Side-chain substitutions in a minibinder against a Gemmata NERD domain-containing protein

This site on a NERD domain-containing protein from Gemmata posed a mixed chemical problem. A binder had to cover nonpolar side chains on strands and helices while accommodating exposed backbone groups and nearby charges of both signs.

Target sequence, possibly a single domain of the protein: MKADNHYEVAFDAFLRARGCAVVPVVESRRSYLDTSEVKSPDFLTLAPAGAKLVIDVKGRKFPGAGKGGTPRRSWQNWCELEDVESLARWSDRLGDGFQGVLAFVYDVALQFELPPCTPDVFAFRGHVFLFRGVPVGEYRRHMRTRSPRWRTVHLPSADFRRLVKPITHFLAPAGAKAEELLTGSTG

The starting design was a helical minibinder of 63 residues: MTEREERARLRRKLRRLMRRLPEEQYGIFKEVAIHRAYSDDPYVLRDLRAIVAYFEAELRSRQ

All structures and outcomes here were computed rather than measured, so real binding may differ. Each mutant was built on and compared with the reference, meaning the best design up to that point. Substitutions always refer to the binder.

1. p.Ala50Tyr enlarged a helix 3 residue that only grazed target Ala21 and Leu46. The mutant was inferior by the score and was dropped. It could not be placed reliably on the target, perhaps because the ring needed more room than this position offered.

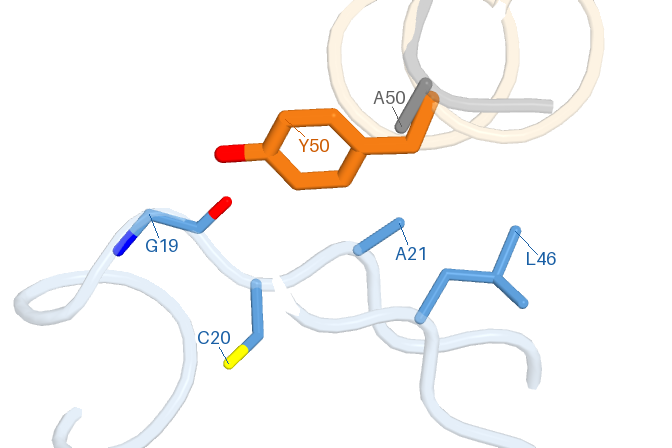
Binder p.Ala50Tyr overlaid on the reference pose, with the old side chain gray, the new one orange, and target Gly19, Cys20, Ala21 and Leu46 blue. Dashes in these pictures mark polar contacts in a single prediction; only those that persist from model to model count as bonds in the text.

2. p.Tyr54Ala removed a helix 3 side chain that lay against target Leu46 and Lys52 and hydrogen-bonded to target Asp96. The substitution was predicted to be harmful. No dependable binding mode emerged, suggesting that the ring's coverage, its hydroxyl or both had helped seat the helix.

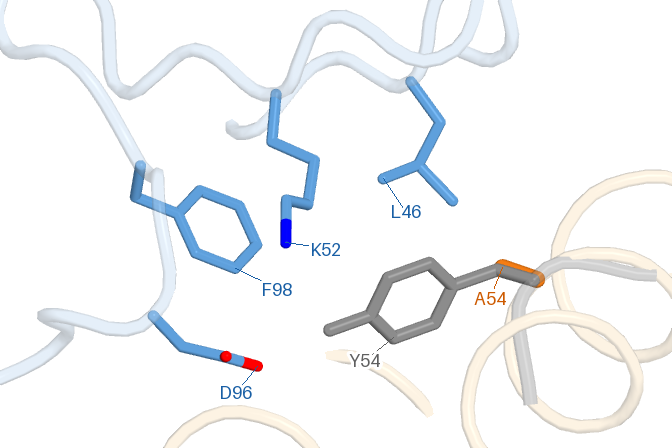
Binder p.Tyr54Ala overlaid on the reference pose, beside target Leu46, Lys52, Asp96 and Phe98.

3. p.Phe29Met/p.Ala50Tyr/p.Ile51Leu altered helices 2 and 3. Binder Phe29 had touched target Leu44, Leu46 and Phe98, Ala50 had grazed target Ala21 and Leu46, and Ile51 had met target Val23. The combination was predicted to be deleterious. Its placement was uncertain, and since Tyr50 alone had behaved similarly, little could be inferred about the other substitutions.

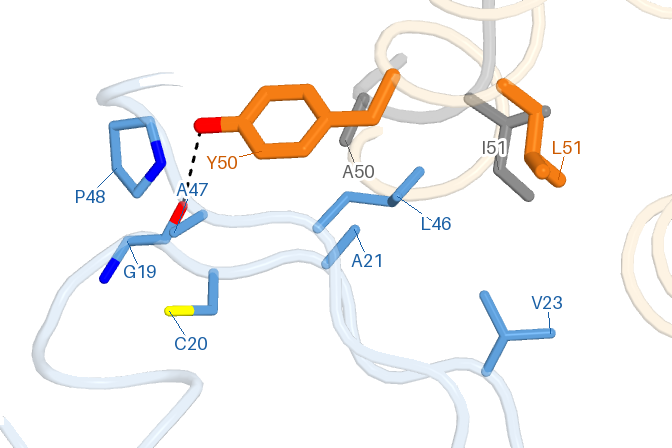
Binder p.Ala50Tyr/p.Ile51Leu near target Ala21, Val23 and Leu46.

4. p.Arg15Glu/p.Val32Ile/p.Tyr54Glu spanned three helices. Binder Arg15 had no persistent partner, Val32 rested on target Tyr32, Leu44 and Trp90, and Tyr54 engaged target Leu46, Lys52 and Asp96. By the score, this mutant was far inferior. No reliable complex was obtained. Trading the ring at 54 for a carboxylate near target Asp96 was a plausible cause, though it was not tested separately.

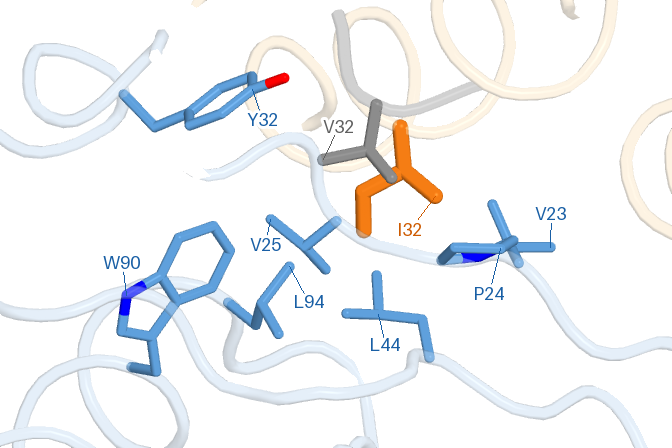
Binder p.Val32Ile overlaid on the reference pose, among target Tyr32, Leu44 and Trp90.

5. p.Gln25Tyr/p.Phe29Arg/p.Ile51Leu replaced a glutamine that skimmed target Leu94 and Asp96, the phenylalanine on target Leu44, Leu46 and Phe98, and the isoleucine on target Val23. The set was predicted to be very harmful. The binder's position was left unresolved. Burying arginine in a nonpolar patch may have been costly, but the blame could not be assigned to it alone.

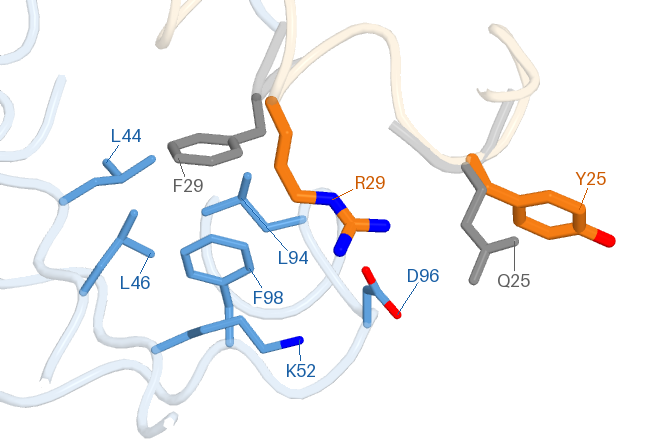
Binder p.Gln25Tyr/p.Phe29Arg overlaid on the reference pose, near target Leu44, Leu46, Asp96 and Phe98.

6. p.Val32Phe put an aromatic ring on helix 2, where valine had contacted target Tyr32, Leu44 and Trp90. The result was inferior by the score. It lacked a convincing docked arrangement, possibly because a space suited to valine could not hold phenylalanine.

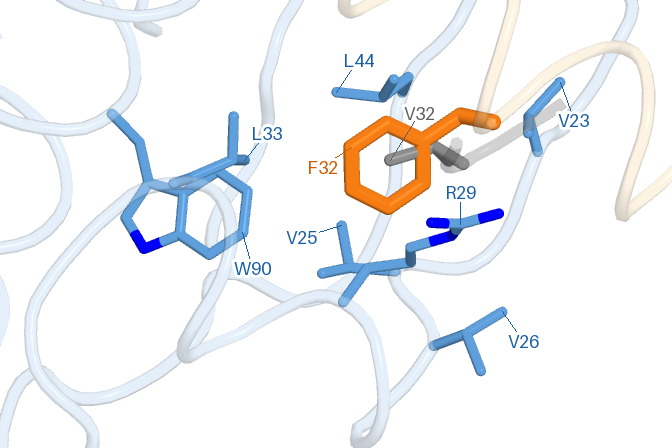
Binder p.Val32Phe with target Val23, Val25, Leu44 and Trp90.

7. p.Glu58Leu removed a helix 3 carboxylate lying close to the similarly charged target Asp96. This was predicted to be deleterious. No trustworthy complex resulted, and the contacts did not explain why relieving an apparent repulsion should hurt.

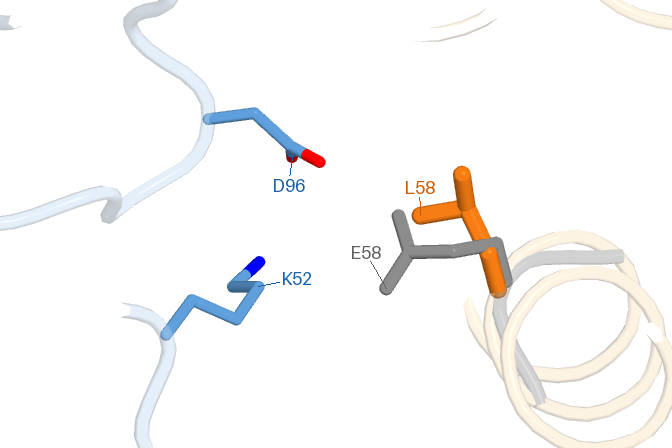
Binder p.Glu58Leu near target Lys52 and Asp96.

8. p.Arg46Trp replaced a helix 3 arginine that lay against target Arg16, despite their like charges, and hydrogen-bonded to its backbone. The substitution was predicted to be neutral, so the starting design remained the reference. Tryptophan instead touched target Gly19 and bonded to the backbone of target Cys20, while binder Val32 lost contact with target Tyr32. The gains and losses may have cancelled.

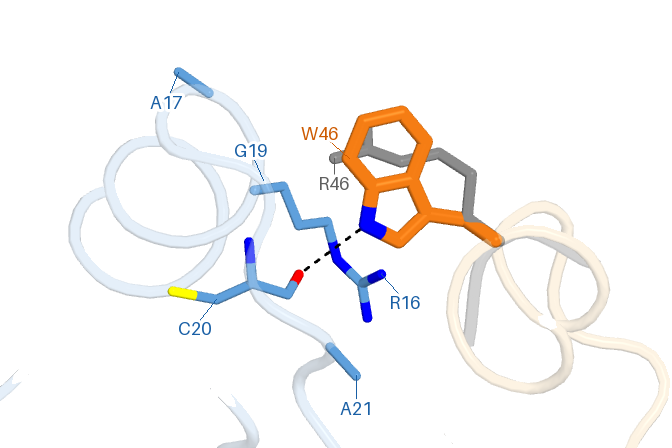
Binder p.Arg46Trp beside target Arg16, Gly19 and Cys20.

9. p.Ala33Ile/p.Arg36His/p.Ile51Leu changed residues around target Val23. Binder Ala33 had no lasting contact, Arg36 covered target Val23 and Pro24 near the positive target Arg16, and Ile51 touched target Val23. The mutant was far superior by the score and became the reference. Ile33 now reached target Val23, His36 still covered target Val23 and Pro24, and Leu51 spanned target Ala21, Val23 and Leu46. Elsewhere, binder Tyr26 gained a hydrogen bond to target Lys52, as did binder Tyr54 to the backbone of target Gly50. Fuller nonpolar coverage and less charge repulsion were likely reasons, although no substitution could be credited individually.

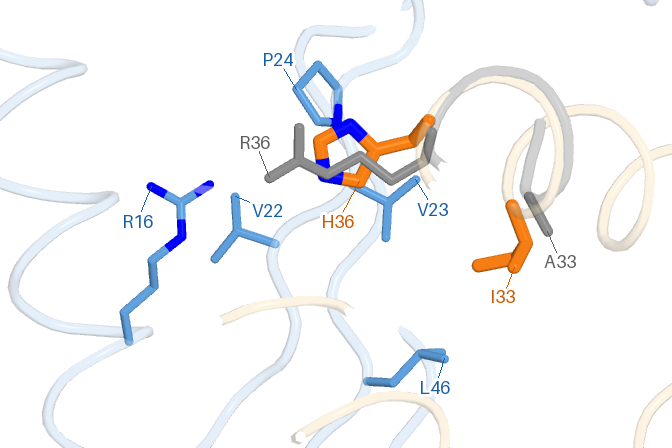
Binder p.Ala33Ile/p.Arg36His with target Arg16, Val22, Val23 and Pro24.

10. p.Ala50Tyr was applied to the new reference, in which the alanine rested on target Ala21. It was predicted to be strongly deleterious. Tyrosine hydrogen-bonded to the backbone of target Gly19, Cys20 and Ala21. However, binder Asp47 lost its bond to the target Val22 backbone, binder Tyr26 its bond to target Lys52, and binder Tyr43 its contact with target Arg16. Fitting the ring apparently disturbed more valuable interactions.

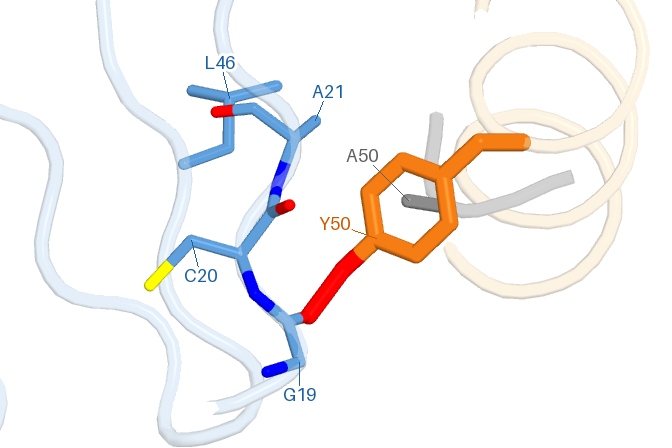
Binder p.Ala50Tyr against target Gly19, Cys20, Ala21 and Leu46.

11. p.Arg46Tyr exchanged an arginine that by now simply leaned on target Arg16. Predicted to be beneficial, it was carried forward. Tyrosine kept that contact and hydrogen-bonded to the same residue's backbone. An uncharged ring probably suited the target's arginine better than another cation did. Charge removal seemed insufficient by itself, since tryptophan had moved off target Arg16 and brought no gain in the starting design.

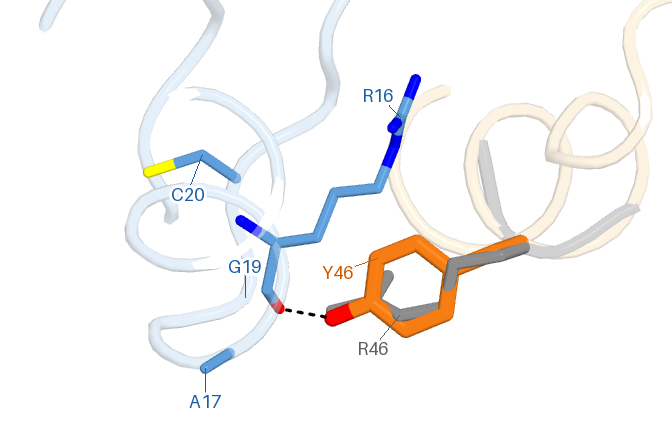
Binder p.Arg46Tyr beside target Arg16, Ala17, Gly19 and Cys20.

12. p.His36Phe/p.Tyr43Glu/p.Tyr46Trp replaced the histidine, which covered target Val23 and Pro24 and now bonded to the target Val22 backbone, along with the tyrosines lying on target Arg16. The mutant proved far inferior by the score. The binder shifted, and none of the new side chains held a stable contact. Phenylalanine's inability to make histidine's hydrogen bond may have contributed, as may the loss of packing around target Arg16.

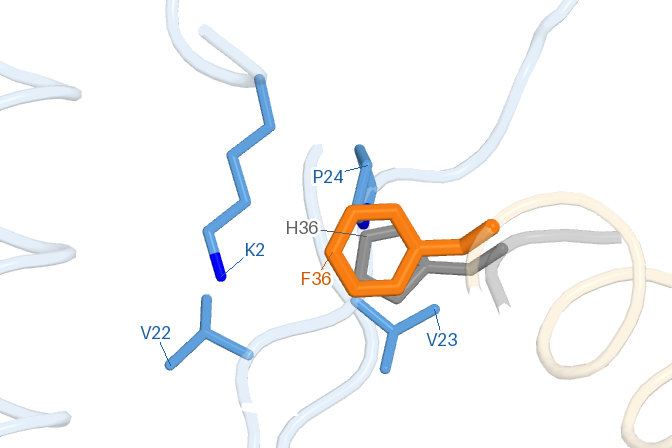
Binder p.His36Phe with target Lys2, Val22, Val23 and Pro24.

13. p.Ala50Tyr was tried with binder Tyr46 present and the alanine still on target Ala21. The prediction was that it would be very harmful. The ring contacted target Cys20, Ala21 and Leu46, with hydrogen bonds to the backbone of target Leu46 and Ala47. Meanwhile binder His36, Tyr46 and Asp47 lost their bonds to the target backbone, again suggesting that bulk at 50 displaced its neighbours.

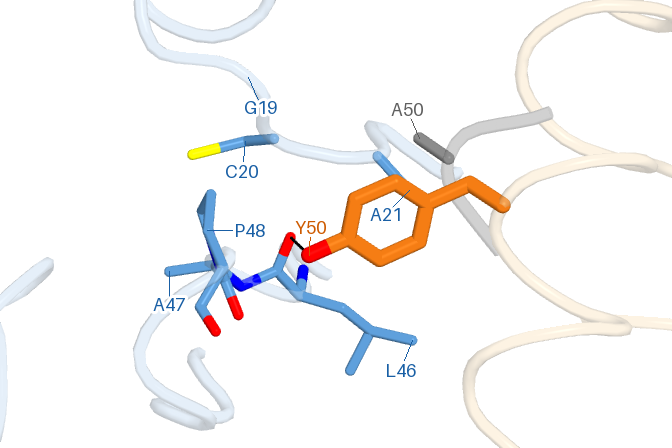
Binder p.Ala50Tyr among target Cys20, Ala21, Leu46 and Ala47.

14. p.Tyr43His changed a loop residue resting against target Arg16. It was predicted to be harmless but offered no clear gain and was not kept. Histidine preserved the contact and added a hydrogen bond to that arginine. Either ring seemed adequate, perhaps because the new bond merely replaced one to water.

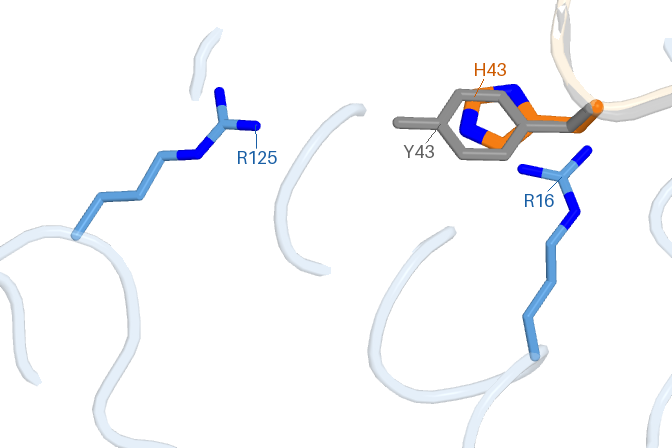
Binder p.Tyr43His near target Arg16 and Arg125.

15. p.Tyr26Trp/p.Asp47Tyr/p.Leu51Arg involved both polar and nonpolar contacts. Binder Tyr26 had bonded to target Lys52, Asp47 had formed a salt bridge with target Arg16 and a hydrogen bond to the target Val22 backbone, and Leu51 had covered target Ala21, Val23 and Leu46. Together the substitutions were predicted to be severely deleterious. No credible placement remained. Losing the salt bridge and putting charge on a nonpolar surface were both plausible causes, which this mutant could not separate.

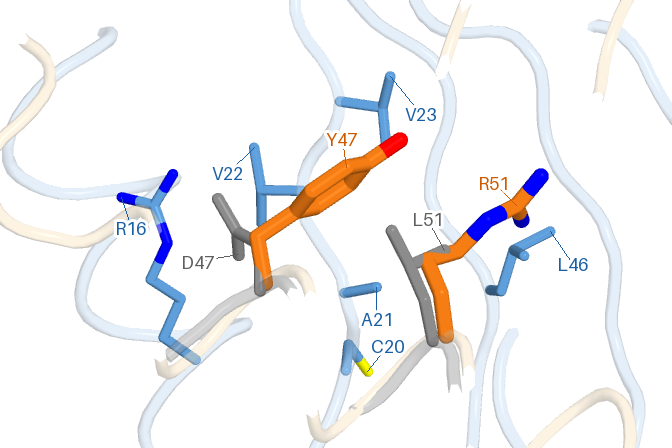
Binder p.Asp47Tyr/p.Leu51Arg overlaid on the reference pose, near target Arg16, Val22, Val23 and Leu46.

16. p.Phe29Met put a flexible chain in place of the helix 2 ring touching target Leu44, Leu46 and Phe98. The mutant was superior by the score and became the reference. Methionine retained only target Phe98, while binder Ile28 regained a contact with target Leu94 that had disappeared in mutant 9. A slimmer nonpolar residue may have let the helix settle better, although the contacts explained the gain only partly.

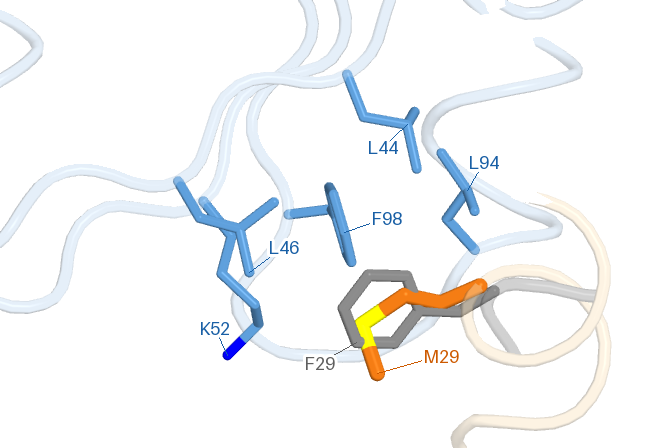
Binder p.Phe29Met with target Leu44, Leu46, Leu94 and Phe98.

The best design overall was mutant 16, carrying p.Phe29Met/p.Ala33Ile/p.Arg36His/p.Arg46Tyr/p.Ile51Leu. It was far superior to the start by the score, and its interface was predicted with confidence.

Final sequence: MTEREERARLRRKLRRLMRRLPEEQYGIMKEVIIHHAYSDDPYVLYDLRALVAYFEAELRSRQ

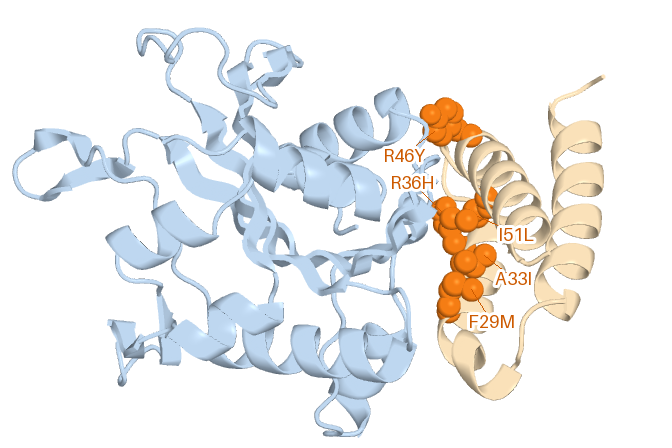
The whole final complex, with the target pale blue, the binder pale orange and side chains that differ from the start as orange spheres.

The predictions favored a nonpolar core of moderately sized side chains. Binder Ile33 and Leu51, introduced together with His36, covered target Val23. Binder Ile28 and Val32 met target Trp90, and methionine was preferred to phenylalanine at 29, beside target Phe98. Binder Tyr54 and Phe55 covered target Leu46. Around this core, the favored design offered hydrogen bonds to the target backbone through His36, Tyr46, Asp47 and Tyr54, and it surrounded target Arg16 with a carboxylate at 47, tyrosine at 46 and tyrosine or histidine at 43.

The predictions consistently favored alanine over tyrosine at binder position 50, even where tyrosine made new contacts. They also disfavored phenylalanine at 32, alanine at 54 and leucine at 58. Charged residues at 29, 51 and 54 looked best avoided, although that evidence came only from combined substitutions.